# Side-chain swaps in a nanobody designed against a bacterial DUF1259 protein

The target was a bacterial DUF1259 domain-containing protein, possibly just one domain of it, and the starting binder was a 116-residue nanobody. All structures and binding changes described here were computed, not measured.

Target sequence: MFSVPAMGVATAINLQATGATTAVATGDFVLIASEENPVARALRANGIAVTALHSHMLNENPRLLFMHFWGEGDAVKLARGLRAALDQMDIKRT

Starting nanobody: QVQLVESGGGLVQPGGRLRLSCAASGFTGDIFKMQWYRQSPGTERELVAAIYSIINLPDYGDSVKGRFTISRDNAKTTVYLEMNSLKPEDTATYYCSAIENRVEYWGRGTQVTVSS

Structure prediction before any mutation:
């Protein structure tokens, strides 16, 4: 039995046009625990639904969480909402 | 070894243009975000522009909006700062920064001087 490292451990965003100015946004954020609430708040504040949250692997350090999202509407507004969520992710020094 | 190397700085007259480049090398994972900061003597570093690898919606400091443009190449290993309508207050050392796996890396900086 192999534990296969998850493909797409990095945050993934897919924006698909549905009209001239409209799109659907889907994907996931790969987060550490301190980022969970701020990212979820930013997504919800911008009309983007959090559709699932689950851990990457049980015993990893730091623990990584996948936060799945879905949104539909104006493409620029969706992109701005996703940027607001990305702005909430933590930074560590080398 | 991770490296960020800035280039393209120099002396330019007010109203002039410059294009800065930042070449990234030695990263083993995906670069999350690349940024330009600037600093004048006696001040703190200030964010000039930022771009995420996964979404092309750049962010700019208020003082440079409409005059500066950040972009990156298709390989996402080089970031550029196109500077137009330069003013004396834009004089500073400009630093490239990259974030990978929640760690921030810095270049050595390139000097931009805007003077008559």
């Amino acid at each position: 039995m192999f534990s296969v490292p998850a493909m797409g451990v990095a945050t993934a965003i897919n924006l698909q046009a549905t009209g001239a100015t409209t799109a659907v946004a889907t994907g996931d954020f790969v987060l550490i625990a301190s980022e969970e609430n701020p990212v979820a708040r930013a997504l919800r504040a911008n009309g983007i639904a959090v559709t699932a949250l689950h851990s990457h692997m049980l015993n990893e350090n730091p623990r990584l969480l996948f936060m799945h999202f879905w949104g539909e509407g104006d493409a620029v507004k969706l992109a701005r909402g996703l940027r607001a969520a990305l702005d909430q992710m933590d930074i560590k020094r080398t | 070894q991770v490296q960020l190397v800035e280039s393209g700085g120099g002396l330019v007259q007010p109203g002039g243009r410059l294009r800065l480049s930042c070449a990234a090398s030695g990263f083993t994972g995906d670069i999350f975000k690349m940024q330009w900061y600037r600093q004048s003597p006696g001040t703190e570093r200030e964010l000039v522009a930022a771009i995420y690898s996964i979404i092309n919606l750049p962010d700019y400091g208020d003082s440079v909006k409409g005059r500066f443009t950040i972009s990156r190449d298709n390989a996402k290993t080089t970031v550029y700062l196109e500077m137009n309508s330069l003013k004396p207050e834009d004089t500073a050392t400009y630093y490239c920064s990259a974030i990978e796996n929640r760690v921030e890396y810095w270049g050595r900086g390139t000097q931009v001087t805007v003077s008559s």

Residues are numbered sequentially along each chain, not by an antibody scheme.

In the starting model, the nanobody's CDR2 lay along a target helix. Its Tyr52, Ile55, Leu57, Pro58 and Asp59 met the stretch from Ala79 to Asp87, while its Ile54 reached the target's Thr11, Ile13 and Leu86. Phe32 of CDR1 rested on the target's Leu86 and Met89. CDR3 ran beside the target's C-terminal tail, and its Arg102 formed a salt bridge with the target's Glu35.

Each variant carried one swap in the nanobody and was compared with the parent, meaning the best design up to that point.

## 1. L57F

L57F was predicted to be favorable for binding. In CDR2, Leu57 had packed against the target's Ala79, Arg80 and Arg83, with a backbone hydrogen bond to Arg83. Phenylalanine kept all of this and also reached Val76, one helical turn away. The longer, flat side chain probably covered more of the helix's nonpolar surface. This variant became the parent.

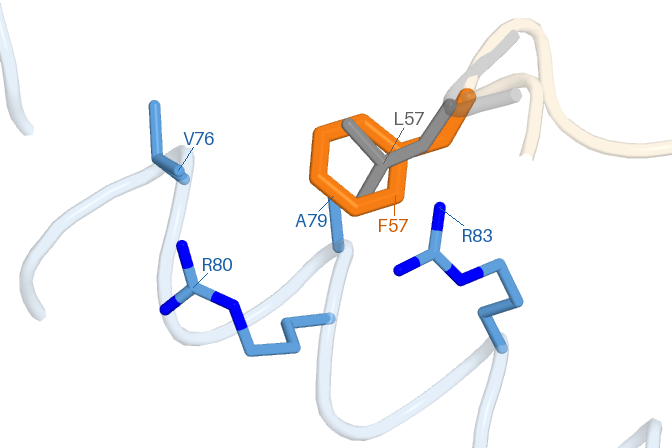
L57F beside target Val76, Ala79, Arg80 and Arg83, with the old side chain gray, the new one orange and target residues blue. The close-ups each come from a single predicted structure, whose polar contacts are dashed; the text goes by what most predictions agree on, which may be fewer bonds.

## 2. R102K

With the R102K swap, modelled target binding was greatly diminished. Arg102 had bridged to the target's Glu35, hydrogen-bonded to the backbone of Val30 and leaned on Ile32. The lysine variant had no reliable pose and was dropped. Since lysine is also positive, arginine's reach and broad hydrogen-bonding tip seemed to matter beyond its charge.

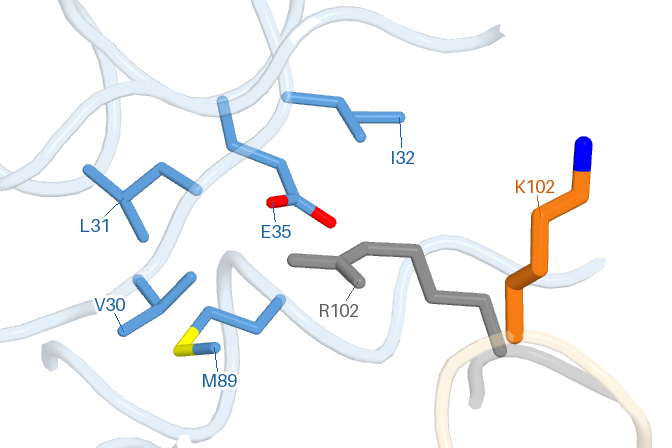
R102K overlaid on the parent's pose, near target Val30, Ile32 and Glu35.

## 3. R102S

In the R102S variant, the nanobody's predicted hold on the target was far weaker. No dependable arrangement of the complex emerged. Serine is short and uncharged, so it presumably could neither pair with the target's Glu35 nor cover Ile32. Arginine stayed.

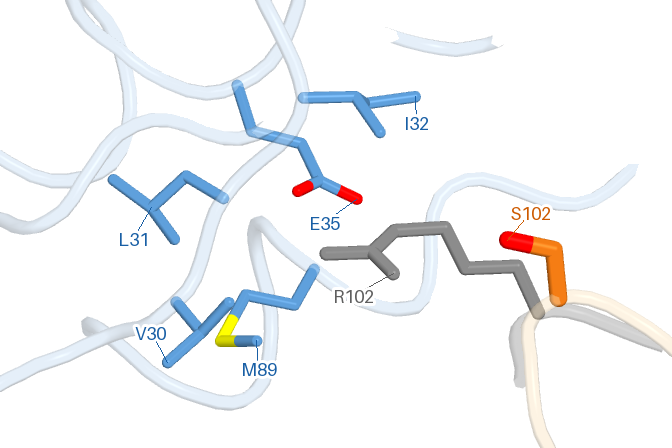
R102S overlaid on the parent's pose, near target Val30, Ile32 and Glu35.

## 4. E104D

Against the target, the E104D form was predicted to perform far worse than the parent. Glu104 of CDR3 had only grazed the target's Lys92 and Thr94, yet shortening it by one carbon left the binding mode uncertain. Such faint contacts did not explain so large a loss. Glutamate was retained.

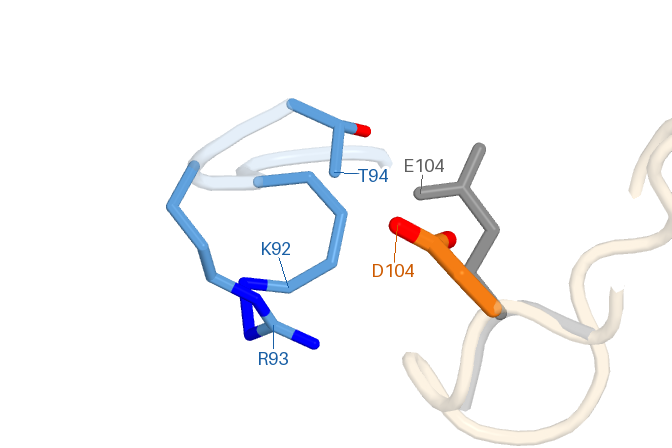
E104D overlaid on the parent's pose, near target Lys92, Arg93 and Thr94.

## 5. D59Y

D59Y was computed to be highly unfavorable for binding. Asp59 of CDR2 had lain against the target's Arg83, and with tyrosine the nanobody could not be placed with confidence. A bulky neutral ring was probably a poor substitute for a small acid beside that positive charge. The swap was discarded.

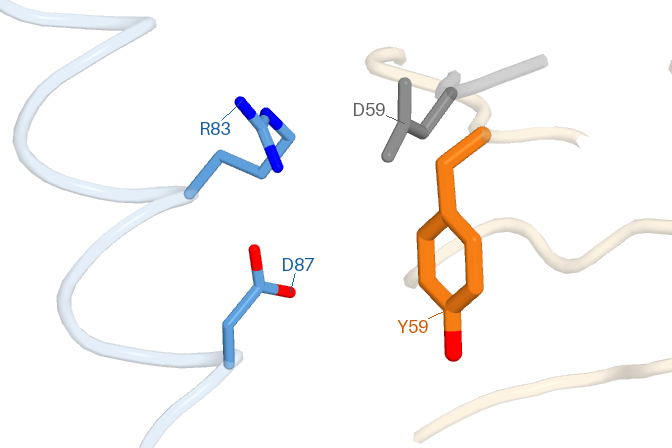
D59Y with target Arg83 and Asp87.

## 6. E100V

With E100V, predicted target binding was enhanced. Neither glutamate nor valine at this CDR3 position made a steady contact with the target. The gains appeared elsewhere: the nanobody's framework Tyr37 formed a hydrogen bond with the target's Arg93, and its Glu104 packed against the target's Ile91.

The effect therefore looked indirect. Removing a charge or adding a branched side chain may have settled CDR3 against the target's tail. This variant, carrying L57F and E100V, became the parent.

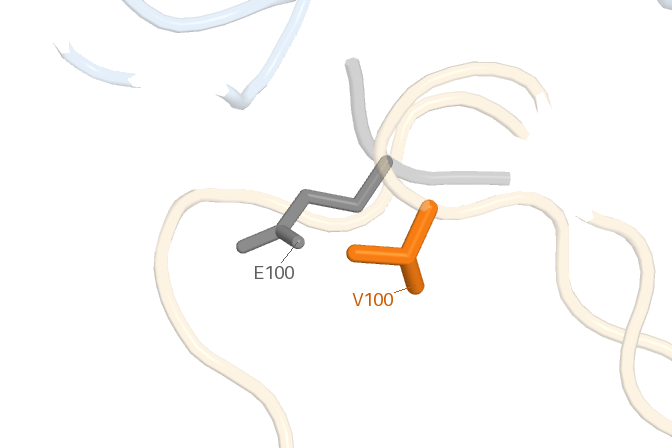
E100V, with no target residue close enough to be drawn.

## 7. F57L

In the F57L variant, the nanobody's modelled grip on the target was weaker. Restoring leucine kept the packing on the target's Ala79, Arg80 and Arg83 but gave up Val76. Backbone hydrogen bonds absent from the current parent returned, linking the nanobody's Leu57 to Arg83 and its Arg102 to Val30, but they evidently did not compensate. Phenylalanine stayed, having now been favored both with and without Val100.

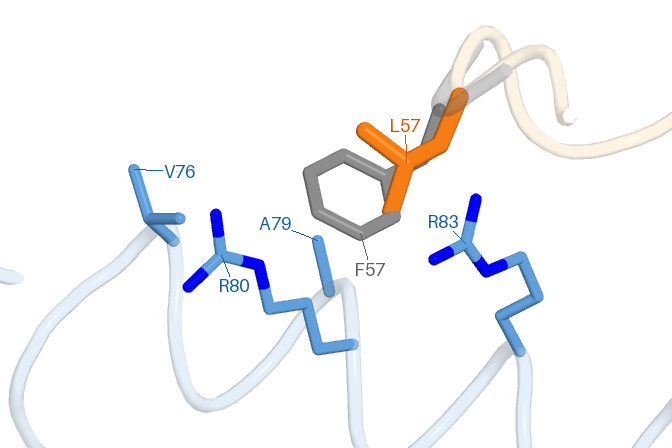
F57L with target Val76, Ala79, Arg80 and Arg83.

## 8. Y52K

The Y52K form was expected to bind far less well than the parent. Tyr52 of CDR2 had packed on the target's Arg83 and Leu86, while hydrogen-bonding to the Asp87 side chain and to the backbone of Leu86 and Asp87. Lysine yielded no trustworthy pose. It might have paired with Asp87, but it lacked the ring and would have brought positive charge near Arg83. Tyrosine was kept.

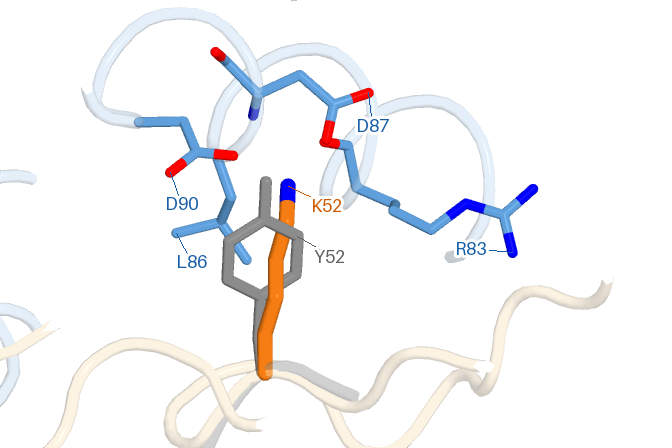
Y52K overlaid on the parent's pose, near target Arg83, Leu86, Asp87 and Asp90.

## 9. Y52S

Y52S was predicted to be strongly unfavorable for binding. The model again failed to settle on a pose. Serine kept a hydroxyl, but without the ring it probably could neither carry that group to the target's Asp87 nor fill the space over Leu86. The parent was unchanged.

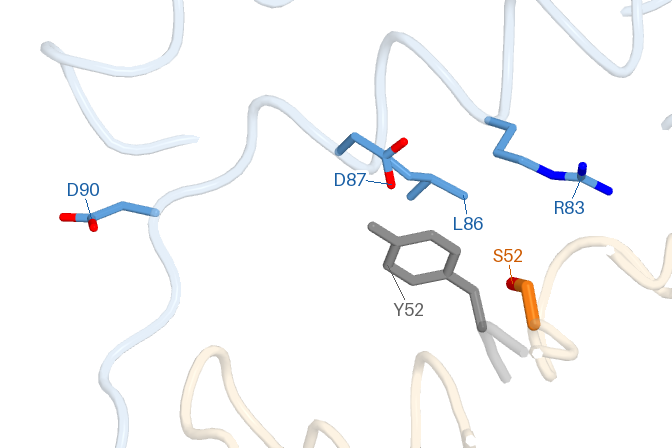
Y52S with target Arg83, Leu86, Asp87 and Asp90.

## 10. R102L

With R102L, computed target binding fell sharply. In this parent, Arg102 still packed on the target's Ile32 and bridged to Glu35, whereas the leucine variant had no well-defined placement. Leucine could in principle suit Ile32, but it offered nothing to the acidic Glu35, suggesting that nonpolar packing alone was insufficient. It was not adopted.

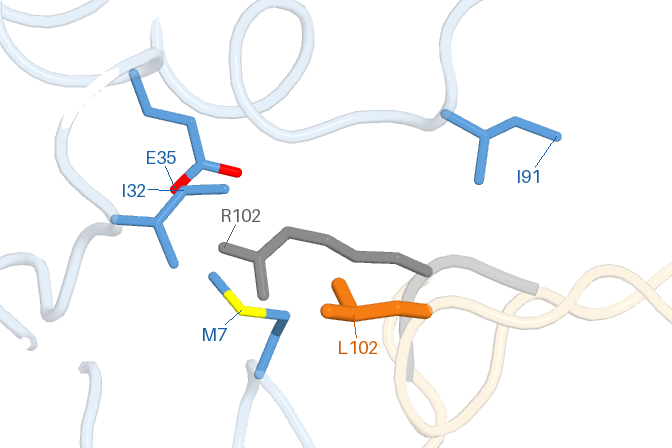
R102L overlaid on the parent's pose, near target Ile32, Glu35 and Ile91.

## 11. R102N

In the R102N variant, the predicted hold on the target was much weaker. The complex could not be modelled confidently. Asparagine can donate hydrogen bonds, but it is neutral and probably too short to replace the link to the target's Glu35. Arginine remained, apparently because it combined length, charge and hydrogen bonding.

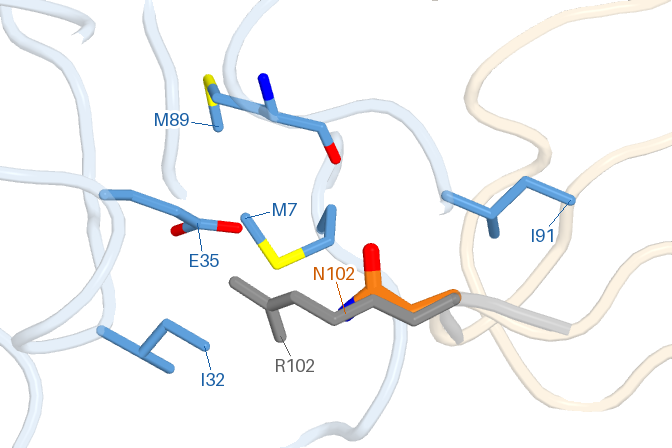
R102N overlaid on the parent's pose, near target Ile32, Glu35 and Ile91.

## 12. I55T

Against the target, the I55T form was computed to fare far worse than the parent. Ile55 of CDR2 had nestled against the target's Leu82 and Leu86, and threonine gave no convincing pose. Threonine is also branched, but it is smaller and polar, which likely suited this hydrophobic patch poorly. Isoleucine was retained.

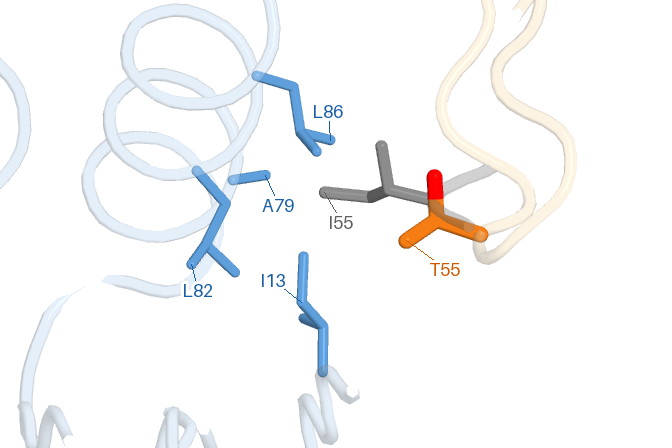
I55T with target Ile13, Ala79, Leu82 and Leu86.

## 13. D59N

D59N was modelled as very unfavorable for binding. In this parent, Asp59 formed a salt bridge with the target's Arg83. Asparagine still touched Arg83 but lost the bridge, and the pose shifted. The nanobody's Tyr37 also lost its hydrogen bond to Arg93, and its Glu104 came away from Ile91.

Because asparagine is nearly the same shape as aspartate, this comparison pointed to the negative charge as the important feature, in agreement with D59Y. Aspartate stayed.

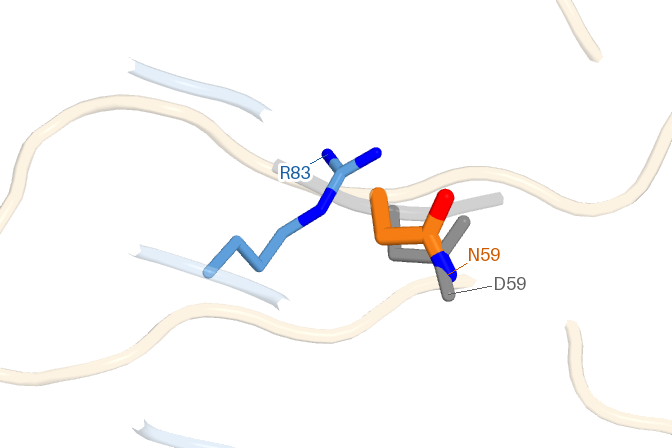
D59N with target Arg83.

## 14. Y52W

With Y52W, predicted target binding was greatly diminished. No reliable pose was found, even though the side chain remained aromatic. Tryptophan is wider and lacks tyrosine's hydroxyl, so it probably could not reproduce the hydrogen bonds around the target's Asp87. Together with the lysine and serine variants, this suggested that the site needed both ring and hydroxyl, and Tyr52 was kept.

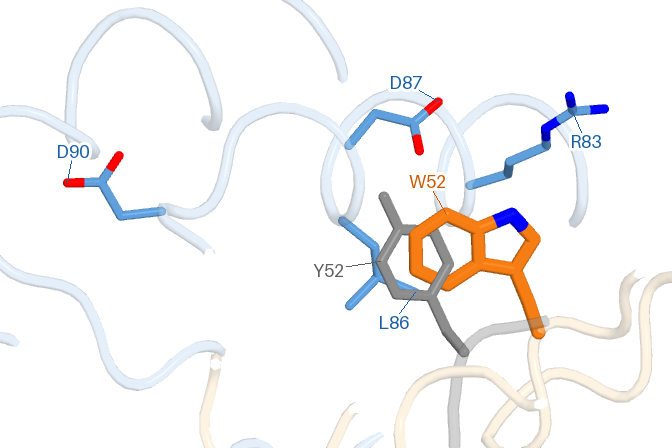
Y52W with target Arg83, Leu86, Asp87 and Asp90.

## 15. F57W

In the F57W variant, the nanobody's computed hold was far weaker. Tryptophan packed on the target's Ala79 and Arg80 but no longer on Val76 or Arg83. It gained a backbone hydrogen bond to Arg83, while the nanobody's neighboring Pro58 lost its own. Farther away, the nanobody's Arg102 regained its bond to the Val30 backbone, and its Glu104 lost contact with Ile91.

The larger ring system apparently fitted the helix less well. Phenylalanine, the only residue tried here that reached Val76, stayed.

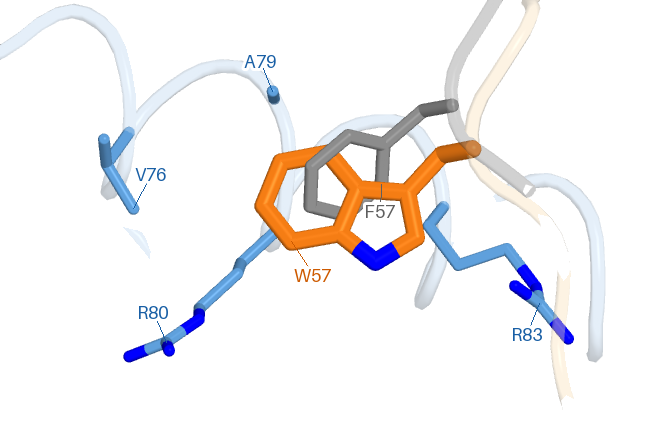
F57W with target Val76, Ala79, Arg80 and Arg83.

## 16. P58E

The P58E form was predicted to perform far worse than the parent. Pro58 had hydrogen-bonded through its backbone to the target's Arg83. Although an acid near arginine might seem attractive, the variant's placement was uncertain. Proline's rigidity may have held that backbone in position, and the swap was dropped.

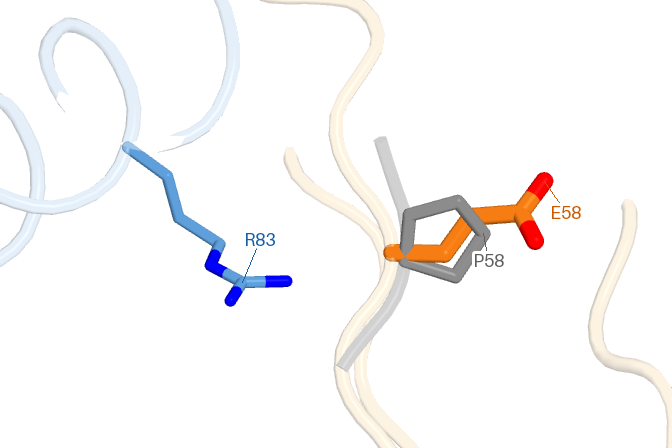
P58E overlaid on the parent's pose, near target Arg83.

## 17. F32K

F32K was expected to be strongly unfavorable for binding. Phe32 of CDR1 had covered the target's Leu86 and Met89, and with lysine no credible pose emerged. Replacing a nonpolar ring with a flexible, charged chain was probably costly against these hydrophobic residues. Phenylalanine was retained.

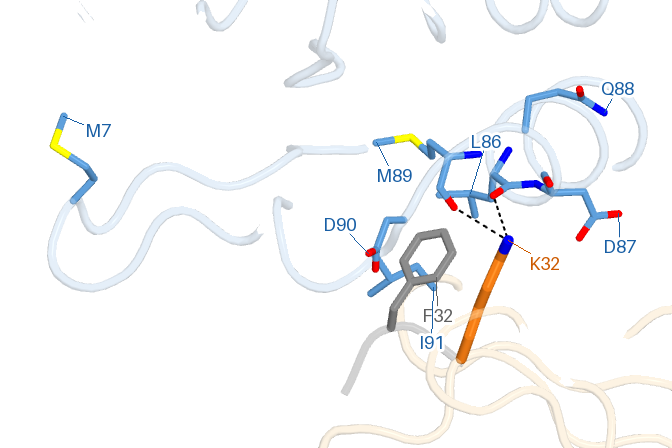
F32K with target Leu86, Asp87, Met89 and Asp90.

## 18. I54S

With I54S, modelled target binding was enhanced. In the parent, Ile54 of CDR2 had packed on the target's Ile13 and Leu86. Serine kept Ile13, gave up Leu86 and touched Thr11, while the nanobody's Asp30 gained contact with the target's Ala10. The nanobody's Tyr52 lost its bond to the Leu86 backbone, and its Ile55 stopped packing on Leu86.

A smaller side chain may have let the nanobody sit closer to the loop bearing Ala10 and Thr11, although this mix of gains and losses did not fully explain the result. The swap was kept.

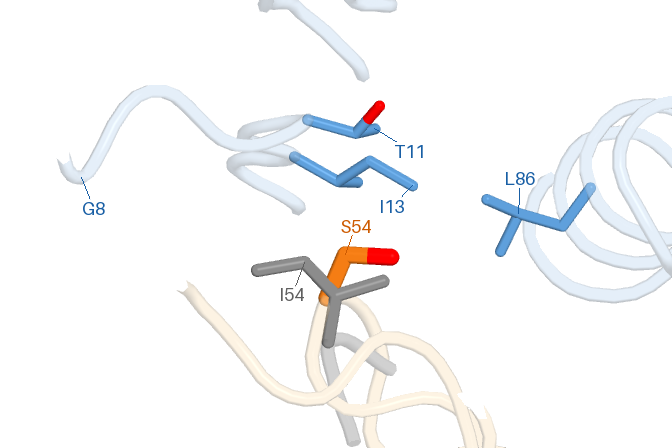
I54S with target Gly8, Thr11, Ile13 and Leu86.

## The resulting design

The best design overall carried I54S, L57F and E100V. It was predicted to bind far better than the starting nanobody, though its modelled interface was only moderately confident.

Final nanobody: QVQLVESGGGLVQPGGRLRLSCAASGFTGDIFKMQWYRQSPGTERELVAAIYSSINFPDYGDSVKGRFTISRDNAKTTVYLEMNSLKPEDTATYYCSAIVNRVEYWGRGTQVTVSS

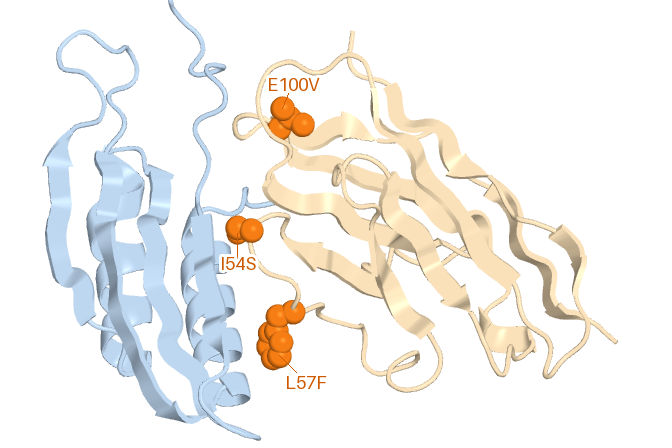
The whole final complex, with the target pale blue, the nanobody pale orange and the side chains that differ from the start as orange spheres.

## What this target wants from a binder

The predictions favored close coverage of the target helix from Val76 to Met89. Nonpolar packing came from the nanobody's Phe57 near Val76, Ile55 on Leu82, and Phe32 over Leu86 and Met89. On the helix's charged residues, the model preferred tyrosine at nanobody position 52 to bond with Asp87, proline at 58 to present its backbone to Arg83, and aspartate at 59 to pair with that same arginine.

In CDR3, the predictions favored arginine at 102 for the target's Glu35, and glutamate over aspartate at 104, which bridged to the target's Arg93 in the final model. The nanobody's Lys33, Tyr37 and Ile99 also met the tail at Asp90, Arg93 and Ile91, respectively, but were never varied. A small serine was preferred at 54, beside the target's Thr11 and Ile13, and valine was preferred at 100 despite making no steady contact.

The model disfavored polar or charged side chains at nanobody positions 32 and 55, loss of the charges at 59 and 102, and tryptophan at 52 or 57. Even the conservative-looking R102K, E104D and D59N brought large predicted losses, so chemical resemblance alone was a poor guide on this surface.